Target, a TonB family protein from Cellulophaga (possibly one domain of it): MLYNHTMKKIYVLALLFLAFQNVATAQQETIIEEIEIREVEDVEEMTEIPFSVLDIAPLFPGCENDSSEDKKDCFQQKIFDHISANFIYPEEAKKNNIQGRVFSRFIIDGTGKITNITVRGPHELLENEAKRITALIPNMLEPGQHGGEIVRTLYSIPLTFKL
Starting binder, a nanobody (VHH): EVQLVESGGGLVQPGGSLRLSCAASGVTVSDGTMGWFRQAPGKGREFVATHSNIFGRGRTNYADSVKGRFTISRDNAGNSVYLQMNSLRAEDTAVYYCLFVPFEEGDPFSLVPYWGQGTQVTVSS

Structure prediction before any mutation:
Amino acid sequence: MLYNHTMKKIYVLALLFLAFQNVATAQQETIIEEIEIREVEDVEEMTEIPFSVLDIAPLFPGCENDSSEDKKDCFQQKIFDHISANFIYPEEAKKNNIQGRVFSRFIIDGTGKITNITVRGPHELLENEAKRITALIPNMLEPGQHGGEIVRTLYSIPLTFKL
Amino acid sequence: EVQLVESGGGLVQPGGSLRLSCAASGVTVSDGTMGWFRQAPGKGREFVATHSNIFGRGRTNYADSVKGRFTISRDNAGNSVYLQMNSLRAEDTAVYYCLFVPFEEGDPFSLVPYWGQGTQVTVSS
Repeated sequence: MLYNHTMKKIYVLALLFLAFQNVATAQQETIIEEIEIREVEDVEEMTEIPFSVLDIAPLFPGCENDSSEDKKDCFQQKIFDHISANFIYPEEAKKNNIQGRVFSRFIIDGTGKITNITVRGPHELLENEAKRITALIPNMLEPGQHGGEIVRTLYSIPLTFKL
Repeated sequence: EVQLVESGGGLVQPGGSLRLSCAASGVTVSDGTMGWFRQAPGKGREFVATHSNIFGRGRTNYADSVKGRFTISRDNAGNSVYLQMNSLRAEDTAVYYCLFVPFEEGDPFSLVPYWGQGTQVTVSS
């Protein structure tokens, strides 16, 4: 029940806590637990701003030569083109007349990488396809910015499956 | 029609507290990202805080300049979002705007941000 007091007769964990508190024995386990907690908290503390209110949109590959104002439009067009080029209606969903709208949401991080892909829709078969298409989106050449600072960009893509 | 109405602004001394409210109509606050931006005279709109349901749970995000002092919260029953501002400083003086960005329903081309009218916060001794 107590991780910080785990005394394994077999291992004889070095005692807990130390430096500031925890046992560093089997230390991997204790250290890993602290590291995981800190990493999650750090990620959740990063500034995230919705795409629609950004000062400067992330630079989608192929939008390099557009003006900064046009880069938002170019980004959205590239997303639309990406969905159109990669869309495959799942055969099993087609057979069973499974239709509906799936929302795919993700973060473009401070390096321009696509992360935190989450999908929500009426059926797992459609959600799996939406996730696949989203995972194929290329990383951005540059991250989004707001107020002169690099920020994480929140974006949502609706995908409609209709026969 | 979507409306966001801010309230709770005013004049306060440094170190004081204020609670801003944003009442929404025409949208459901749990169906998108709610947030607060602020604008001081002669400056652009600065990000303050957001509350989003994107990953199945509410997530909050704060500008570094307000972390630990401001708290965003949501009242689904009252269809409102709040900003509790503590330990206020002169540099927090600004017009505070409520923001809503929908994530579900409707035409994908209608993902336009909705803004409130703003409420003035003045921190002065």

Residues were numbered sequentially along each chain as shown, not by an antibody scheme. Proteins of this family typically help pass energy from the inner membrane to transporters in the outer membrane.

The starting binder sat on an exposed strand and loop region of the target. Its framework and CDR3 residues F37, L99, V101, P113 and W115 lay against target P50 and V53, while F47 covered target T47 and I49. Binder R59 paired with target E48, although target R152, of like charge, was close by. N61 hydrogen-bonded to the backbone of target M46 and E48. Further along, binder I54 and F103 rested on target R105, F55 on target T118, and F103 also on target L154 and S156. Two more target arginines, R101 and R120, lay at the edge of the site.

All structures and outcomes here were computed, not measured: each complex was predicted and then judged at its interface. Each variant was built on the reference, meaning the best design so far, and compared with it.

The first variant carried one substitution, G106D, in CDR3. Provided G106D was present, the binder's hold on the target was predicted to loosen greatly. G106 had made no steady contact with the target, and the model did not settle on a reliable placement for D106. An acid could in principle suit nearby target R101, so the contacts did not explain the drop. The reference was unchanged.

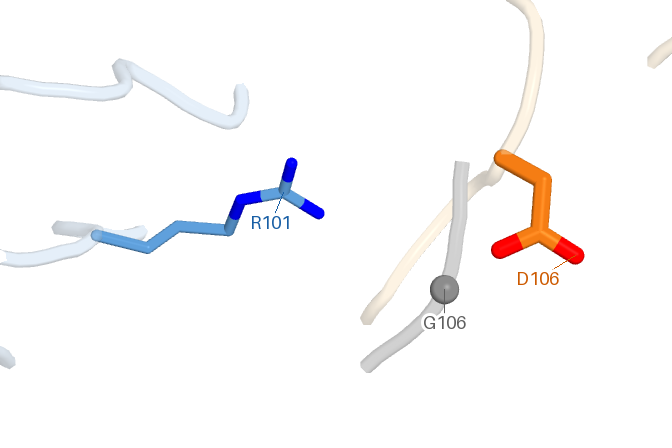
G106D laid onto the earlier design's pose, with the old side chain in gray, the new one in orange and target R101 in blue. Only one of the repeated predictions is pictured each time, with dashes for its possible hydrogen bonds; some don't hold up in repeat predictions, and the text doesn't count them.

The next variant combined L99V and G106W, both in CDR3. Annotation for the binder: L99V with G106W was predicted to make it bind the target far worse. L99 had rested on target V53, and G106 had touched nothing steadily. Valine is smaller than leucine, and tryptophan is very much larger than glycine; a poor fit for that bulk was one possible reason, but no trustworthy pose showed it. The two effects could not be separated, and the starting design remained the reference.

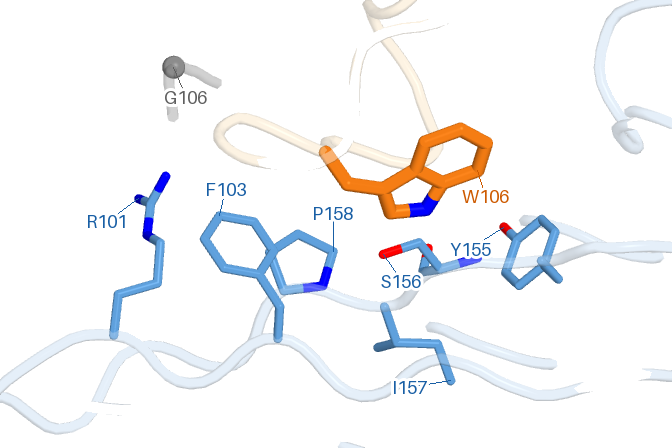
G106W laid onto the earlier design's pose, near target R101, F103, Y155, S156, I157 and P158.

R59K in CDR2 was then paired with G106A in CDR3. Binding was evaluated computationally for the pair, which was predicted to hurt it. R59 had held a salt bridge with target E48. Lysine keeps the positive charge, so loss of charge could not be the reason, and alanine adds only a small side chain at 106. The new contacts were too uncertain to read, leaving the result unexplained. Neither substitution was kept.

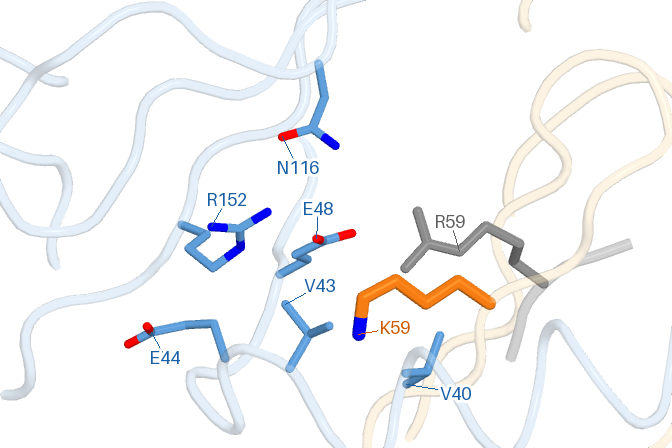
R59K in CDR2, with target V40, V43, E44, E48, N116 and R152.

P113H changed a single CDR3 residue near the framework. Provided P113H was present, the predicted hold on the target loosened greatly. P113 had lain against target S52 and V53. Histidine is more polar than proline, which probably suited the contact with V53 less well, though its modelled position was not dependable. P113 stayed in the reference.

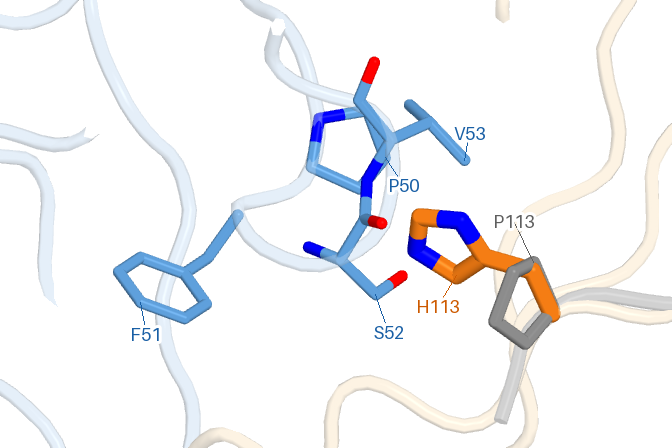
P113H laid onto the earlier design's pose, beside target P50, F51, S52 and V53.

I54T in CDR2 came together with D107I in CDR3. Annotation for the binder: this pair was predicted to make it bind the target far worse. I54 had packed against target R105, and D107 had only grazed target R101. Threonine offers less greasy surface than isoleucine, and isoleucine at 107 removes a negative charge near an arginine. Either change might have contributed, but the prediction gave no firm pose with which to divide the blame. Both were dropped.

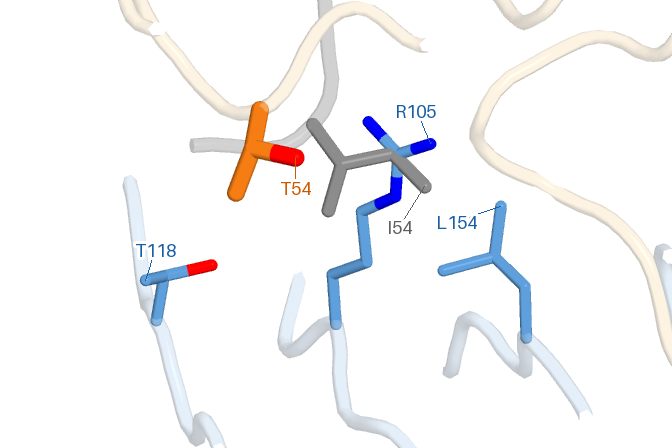
I54T in CDR2, with target R105, T118 and L154.

L99V appeared again, this time with F103L. Binding was evaluated computationally for the pair, which was predicted to hurt it badly. L99 had covered target V53; F103 had covered target R105, L154 and S156. Leucine is smaller than phenylalanine and has no aromatic ring, so a thinner contact at 103 was a plausible reason. L99V was present too, however, and the placement was uncertain. The reference kept L99 and F103.

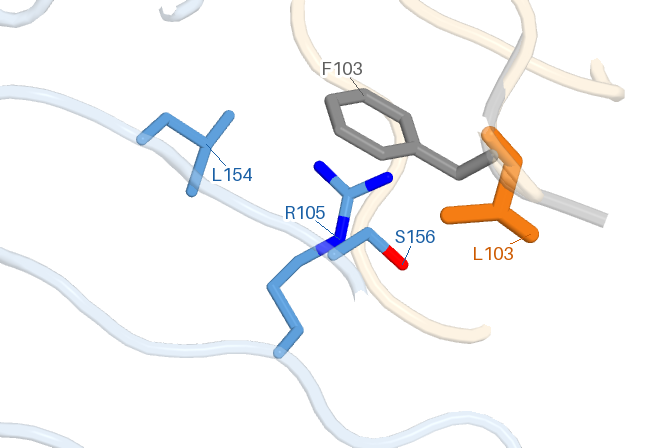
F103L in CDR3, with target R105, L154 and S156.

Four substitutions followed in one variant: G56T, R59K, L99V and L111F. Provided all four were present, the predicted hold on the target loosened greatly. Before the change, G56 had brushed target R120, R59 had paired with E48, L99 had rested on V53, and L111 had lightly touched S52 and S156. None of the replacements could be placed with confidence, so the loss belonged to the group, and no contact explained it. The starting design was still the reference.

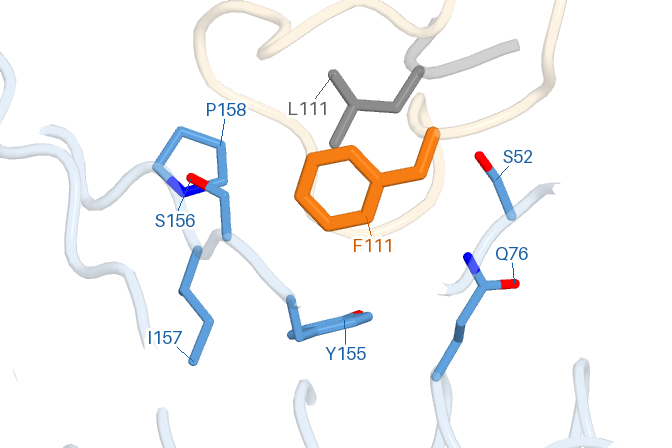
L111F in CDR3, with target S52, Q76, Y155, S156, I157 and P158.

Another fourfold variant held I54W, F55E, E105S and G106D. Annotation for the binder: this set was predicted to make it bind the target better. The pose shifted. W54 covered target R105, F106, I107, L154 and Y155, where I54 had met only R105. E55 kept the contact with target T118, and S105 stayed at the margin. D106 now formed a salt bridge and a backbone hydrogen bond with target R101. Elsewhere, R59 gained a hydrogen bond to the backbone of target E44 and E104 a salt bridge with R120, while N61 lost its packing on E48. The broader contact of tryptophan may have helped, but no member of the set was isolated. All four became part of the reference.

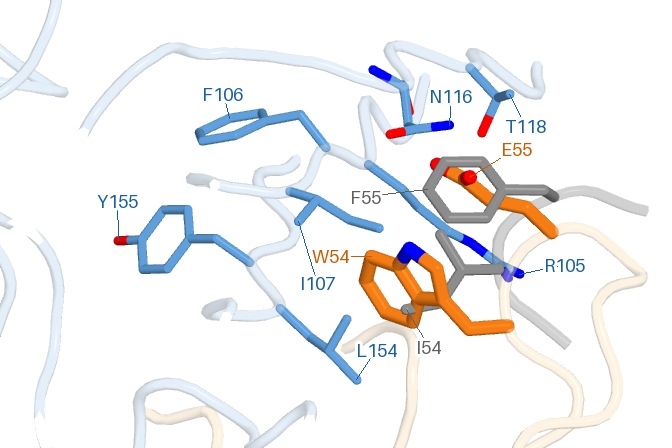
I54W and F55E in CDR2, with target R105, F106, I107, N116, T118, L154 and Y155.

On that new reference, T33K, R57H, D106F and F109H were combined. Binding was evaluated computationally for the set, which was predicted to hurt it badly. In the reference pose T33 had packed on target P50, R57 had paired with E48, D106 had paired with R101, and F109 had covered F80. D106F removed the negative charge facing R101, a plausible source of some of the loss. With no dependable pose and four changes at once, nothing finer could be said. None was carried forward.

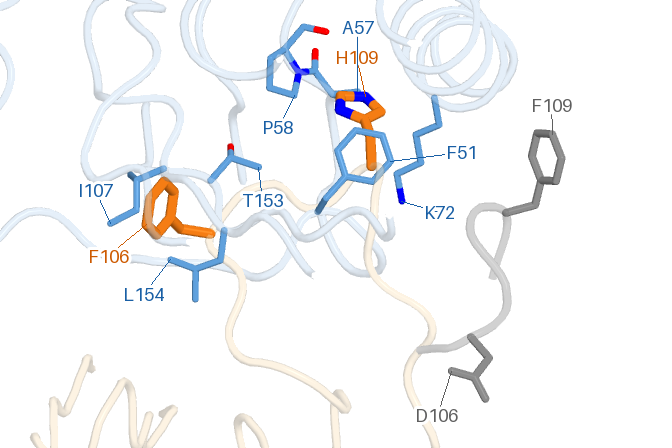
D106F and F109H laid onto the earlier design's pose, with target F51, A57, P58, K72, I107, T153 and L154.

S52E in CDR2 was joined by P108V in CDR3. Provided both were present, the predicted hold on the target tightened greatly. S52 had made no steady contact; E52 formed a salt bridge with target R105, a match of opposite charges. P108 had only skimmed target P158; V108 packed on Q76 and I79, and its backbone hydrogen-bonded to Q76. The pose shifted again, with W54 gaining contacts with F103, T118 and R120 but leaving L154. T33 lost its packing on P50, and R59 its bond to E44. Both substitutions entered the reference, their separate shares still unknown.

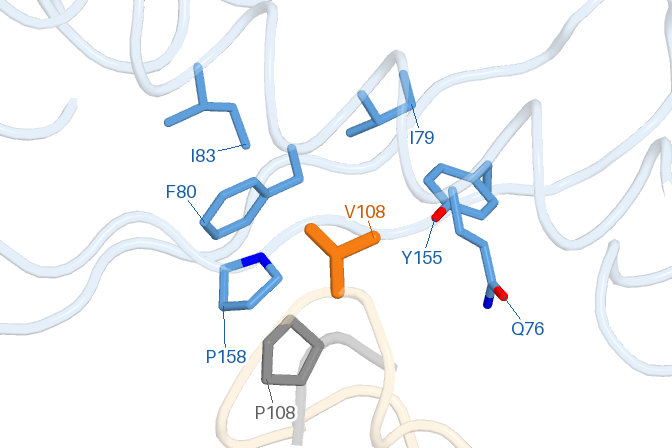
P108V in CDR3, with target Q76, I79, F80, I83, Y155 and P158.

L111Q was a single CDR3 substitution. Annotation for the binder: L111Q was predicted to make it bind the target better. L111 had barely met target S52, whereas the side chain of Q111 hydrogen-bonded to the backbone of S156. Leucine's side chain cannot form such a bond, which probably accounted for the gain. Q111 joined the reference.

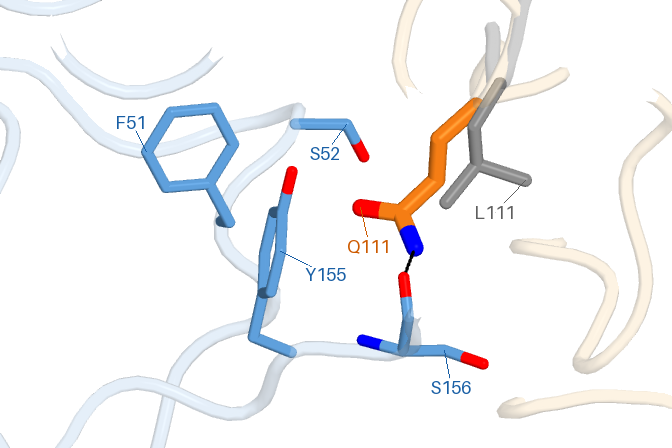
L111Q in CDR3, with target F51, S52, Y155 and S156.

V108P restored the starting residue at 108 and left everything else in place. Binding was evaluated computationally for V108P, which was predicted to hurt it. P108 gave up the contacts with target Q76 and I79 and returned to a glancing touch on P158. T60 gained hydrogen bonds with target D42, but R59 now sat near the like-charged R105. The lost contact with Q76 and I79 was the likeliest reason. This tested position 108 alone, and V108 was retained.

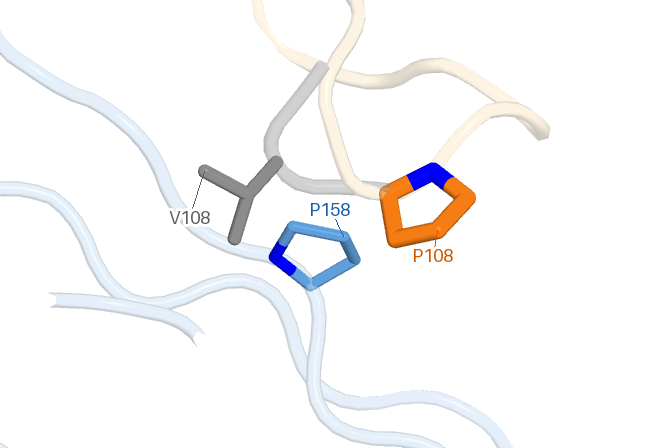
V108P, with the old binder laid onto the new pose, near target P158.

E52S likewise restored the starting residue at 52. Provided E52S was present, the predicted hold on the target loosened greatly. The salt bridge with target R105 disappeared, and S52 made no steady contact in its place. W54 picked up I107, L154 and Y155 but left F103; T33 lost a hydrogen bond to R105, and the backbone of R45 lost one to H146. Loss of the opposite charge facing R105 was the simplest reading. E52 stayed.

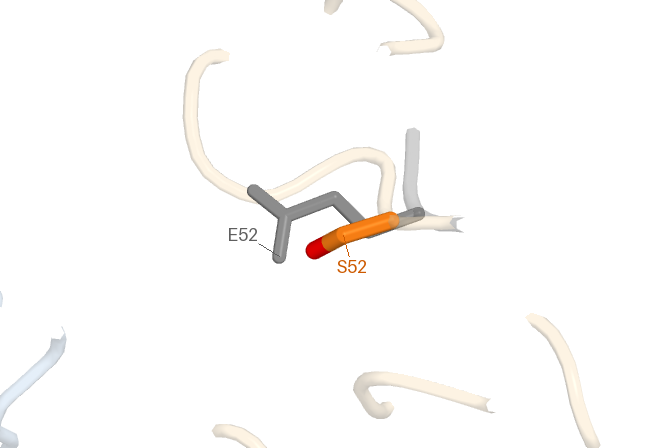
E52S, with the old binder laid onto the new pose and no target residue close enough to be drawn.

F109Q and Q111N were changed together in CDR3. Annotation for the binder: the pair was predicted to make it bind the target worse. F109 had packed on target Q76, Q77 and F80, and Q109 held none of them. N111 kept the side-chain bond to the S156 backbone and added a backbone bond to S52 and packing on Y155. Loss of the aromatic contact at 109 was therefore the likelier cause, though the pose also shifted and bonds from T33 and R45 were lost. The reference kept F109 and Q111.

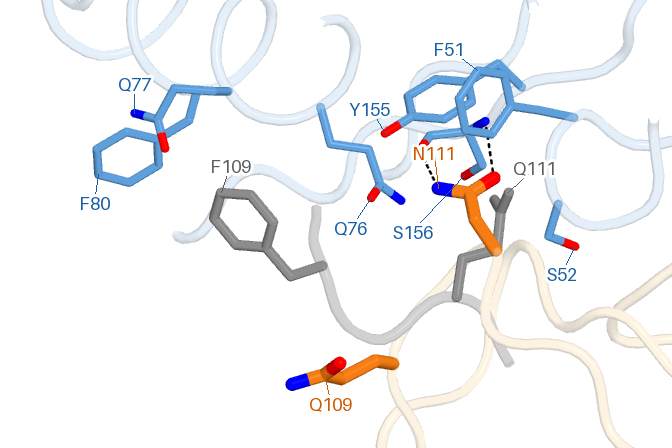
F109Q and Q111N in CDR3, with target F51, S52, Q76, Q77, F80, Y155 and S156.

D106E exchanged one acid for another. Binding was evaluated computationally for D106E, which was predicted neither to help nor to hurt it appreciably. E106 only grazed target R101 and P158, losing the salt bridge that D106 had made, while binder E104 gained one with R120. That exchange of charge pairs may have balanced out. D106 remained in the reference.

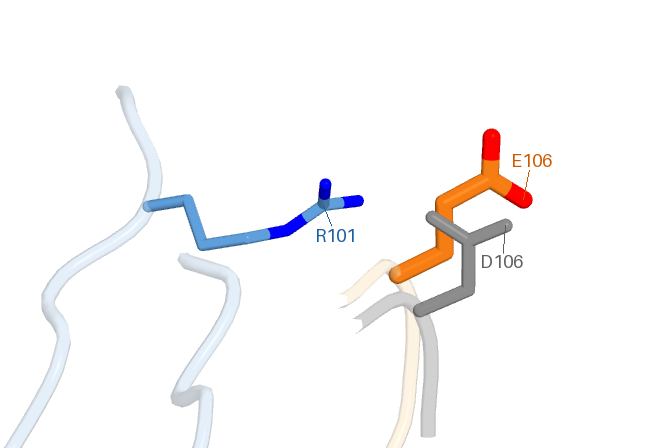
D106E, with the old binder laid onto the new pose, near target R101.

F103I was a single substitution in the middle of CDR3. Provided F103I was present, the predicted hold on the target loosened. I103 kept the backbone hydrogen bond to target S156 but lost the packing on R105, and K67 lost a bond to the backbone of E45. Isoleucine is smaller and not aromatic, which probably left R105 less well covered. F103 was kept.

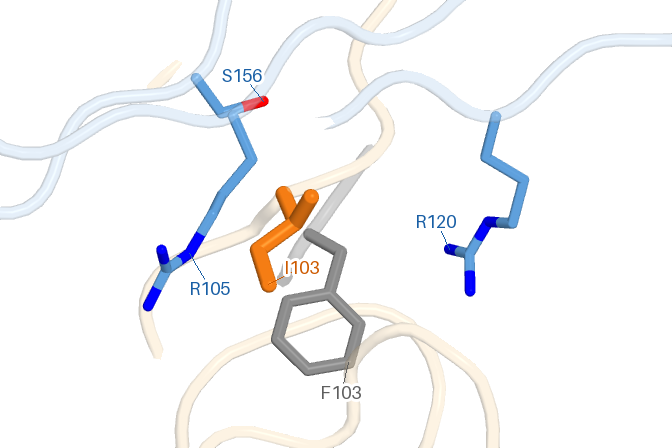
F103I in CDR3, with target R105, R120 and S156.

The reference at this point was the best design overall, predicted to bind far better than the start. It carried S52E, I54W, F55E, E105S, G106D, P108V and L111Q.

Final binder: EVQLVESGGGLVQPGGSLRLSCAASGVTVSDGTMGWFRQAPGKGREFVATHENWEGRGRTNYADSVKGRFTISRDNAGNSVYLQMNSLRAEDTAVYYCLFVPFESDDVFSQVPYWGQGTQVTVSS

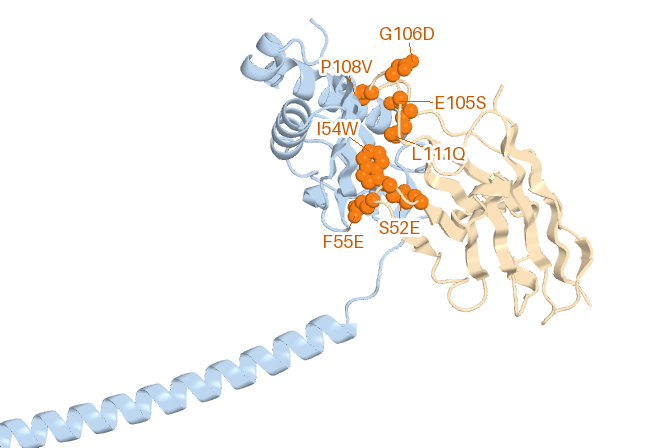
The whole final complex, with the target in pale blue, the binder in pale orange and the side chains that differ from the start as orange spheres.

For this target, the predictions favored an acid at binder position 52, facing target R105; this was the most clearly supported charge pairing, since its removal alone was costly. They favored an aromatic residue at 103, where isoleucine alone was worse and leucine failed in company. At 108 valine, reaching target Q76 and I79, outdid proline. At 111 glutamine, bonding to the S156 backbone, outdid leucine; asparagine kept that bond but was never tested alone.

Other lessons were less certain. Phenylalanine at 109 appeared to suit target Q76, Q77 and F80, but both replacements were tested in company. W54 made broad contacts in a favorable group, without proof of its own share. Position 106 depended on context: aspartate was poor alone in the starting design, yet belonged to the improved set, and there glutamate did about as well. P113, against target S52 and V53, was best left alone. Keeping R59 opposite E48 and L99 against V53 was prudent, although neither was tested singly. The changes to avoid were those that removed the acid at 52, shrank the aromatic at 103, or put histidine at 113.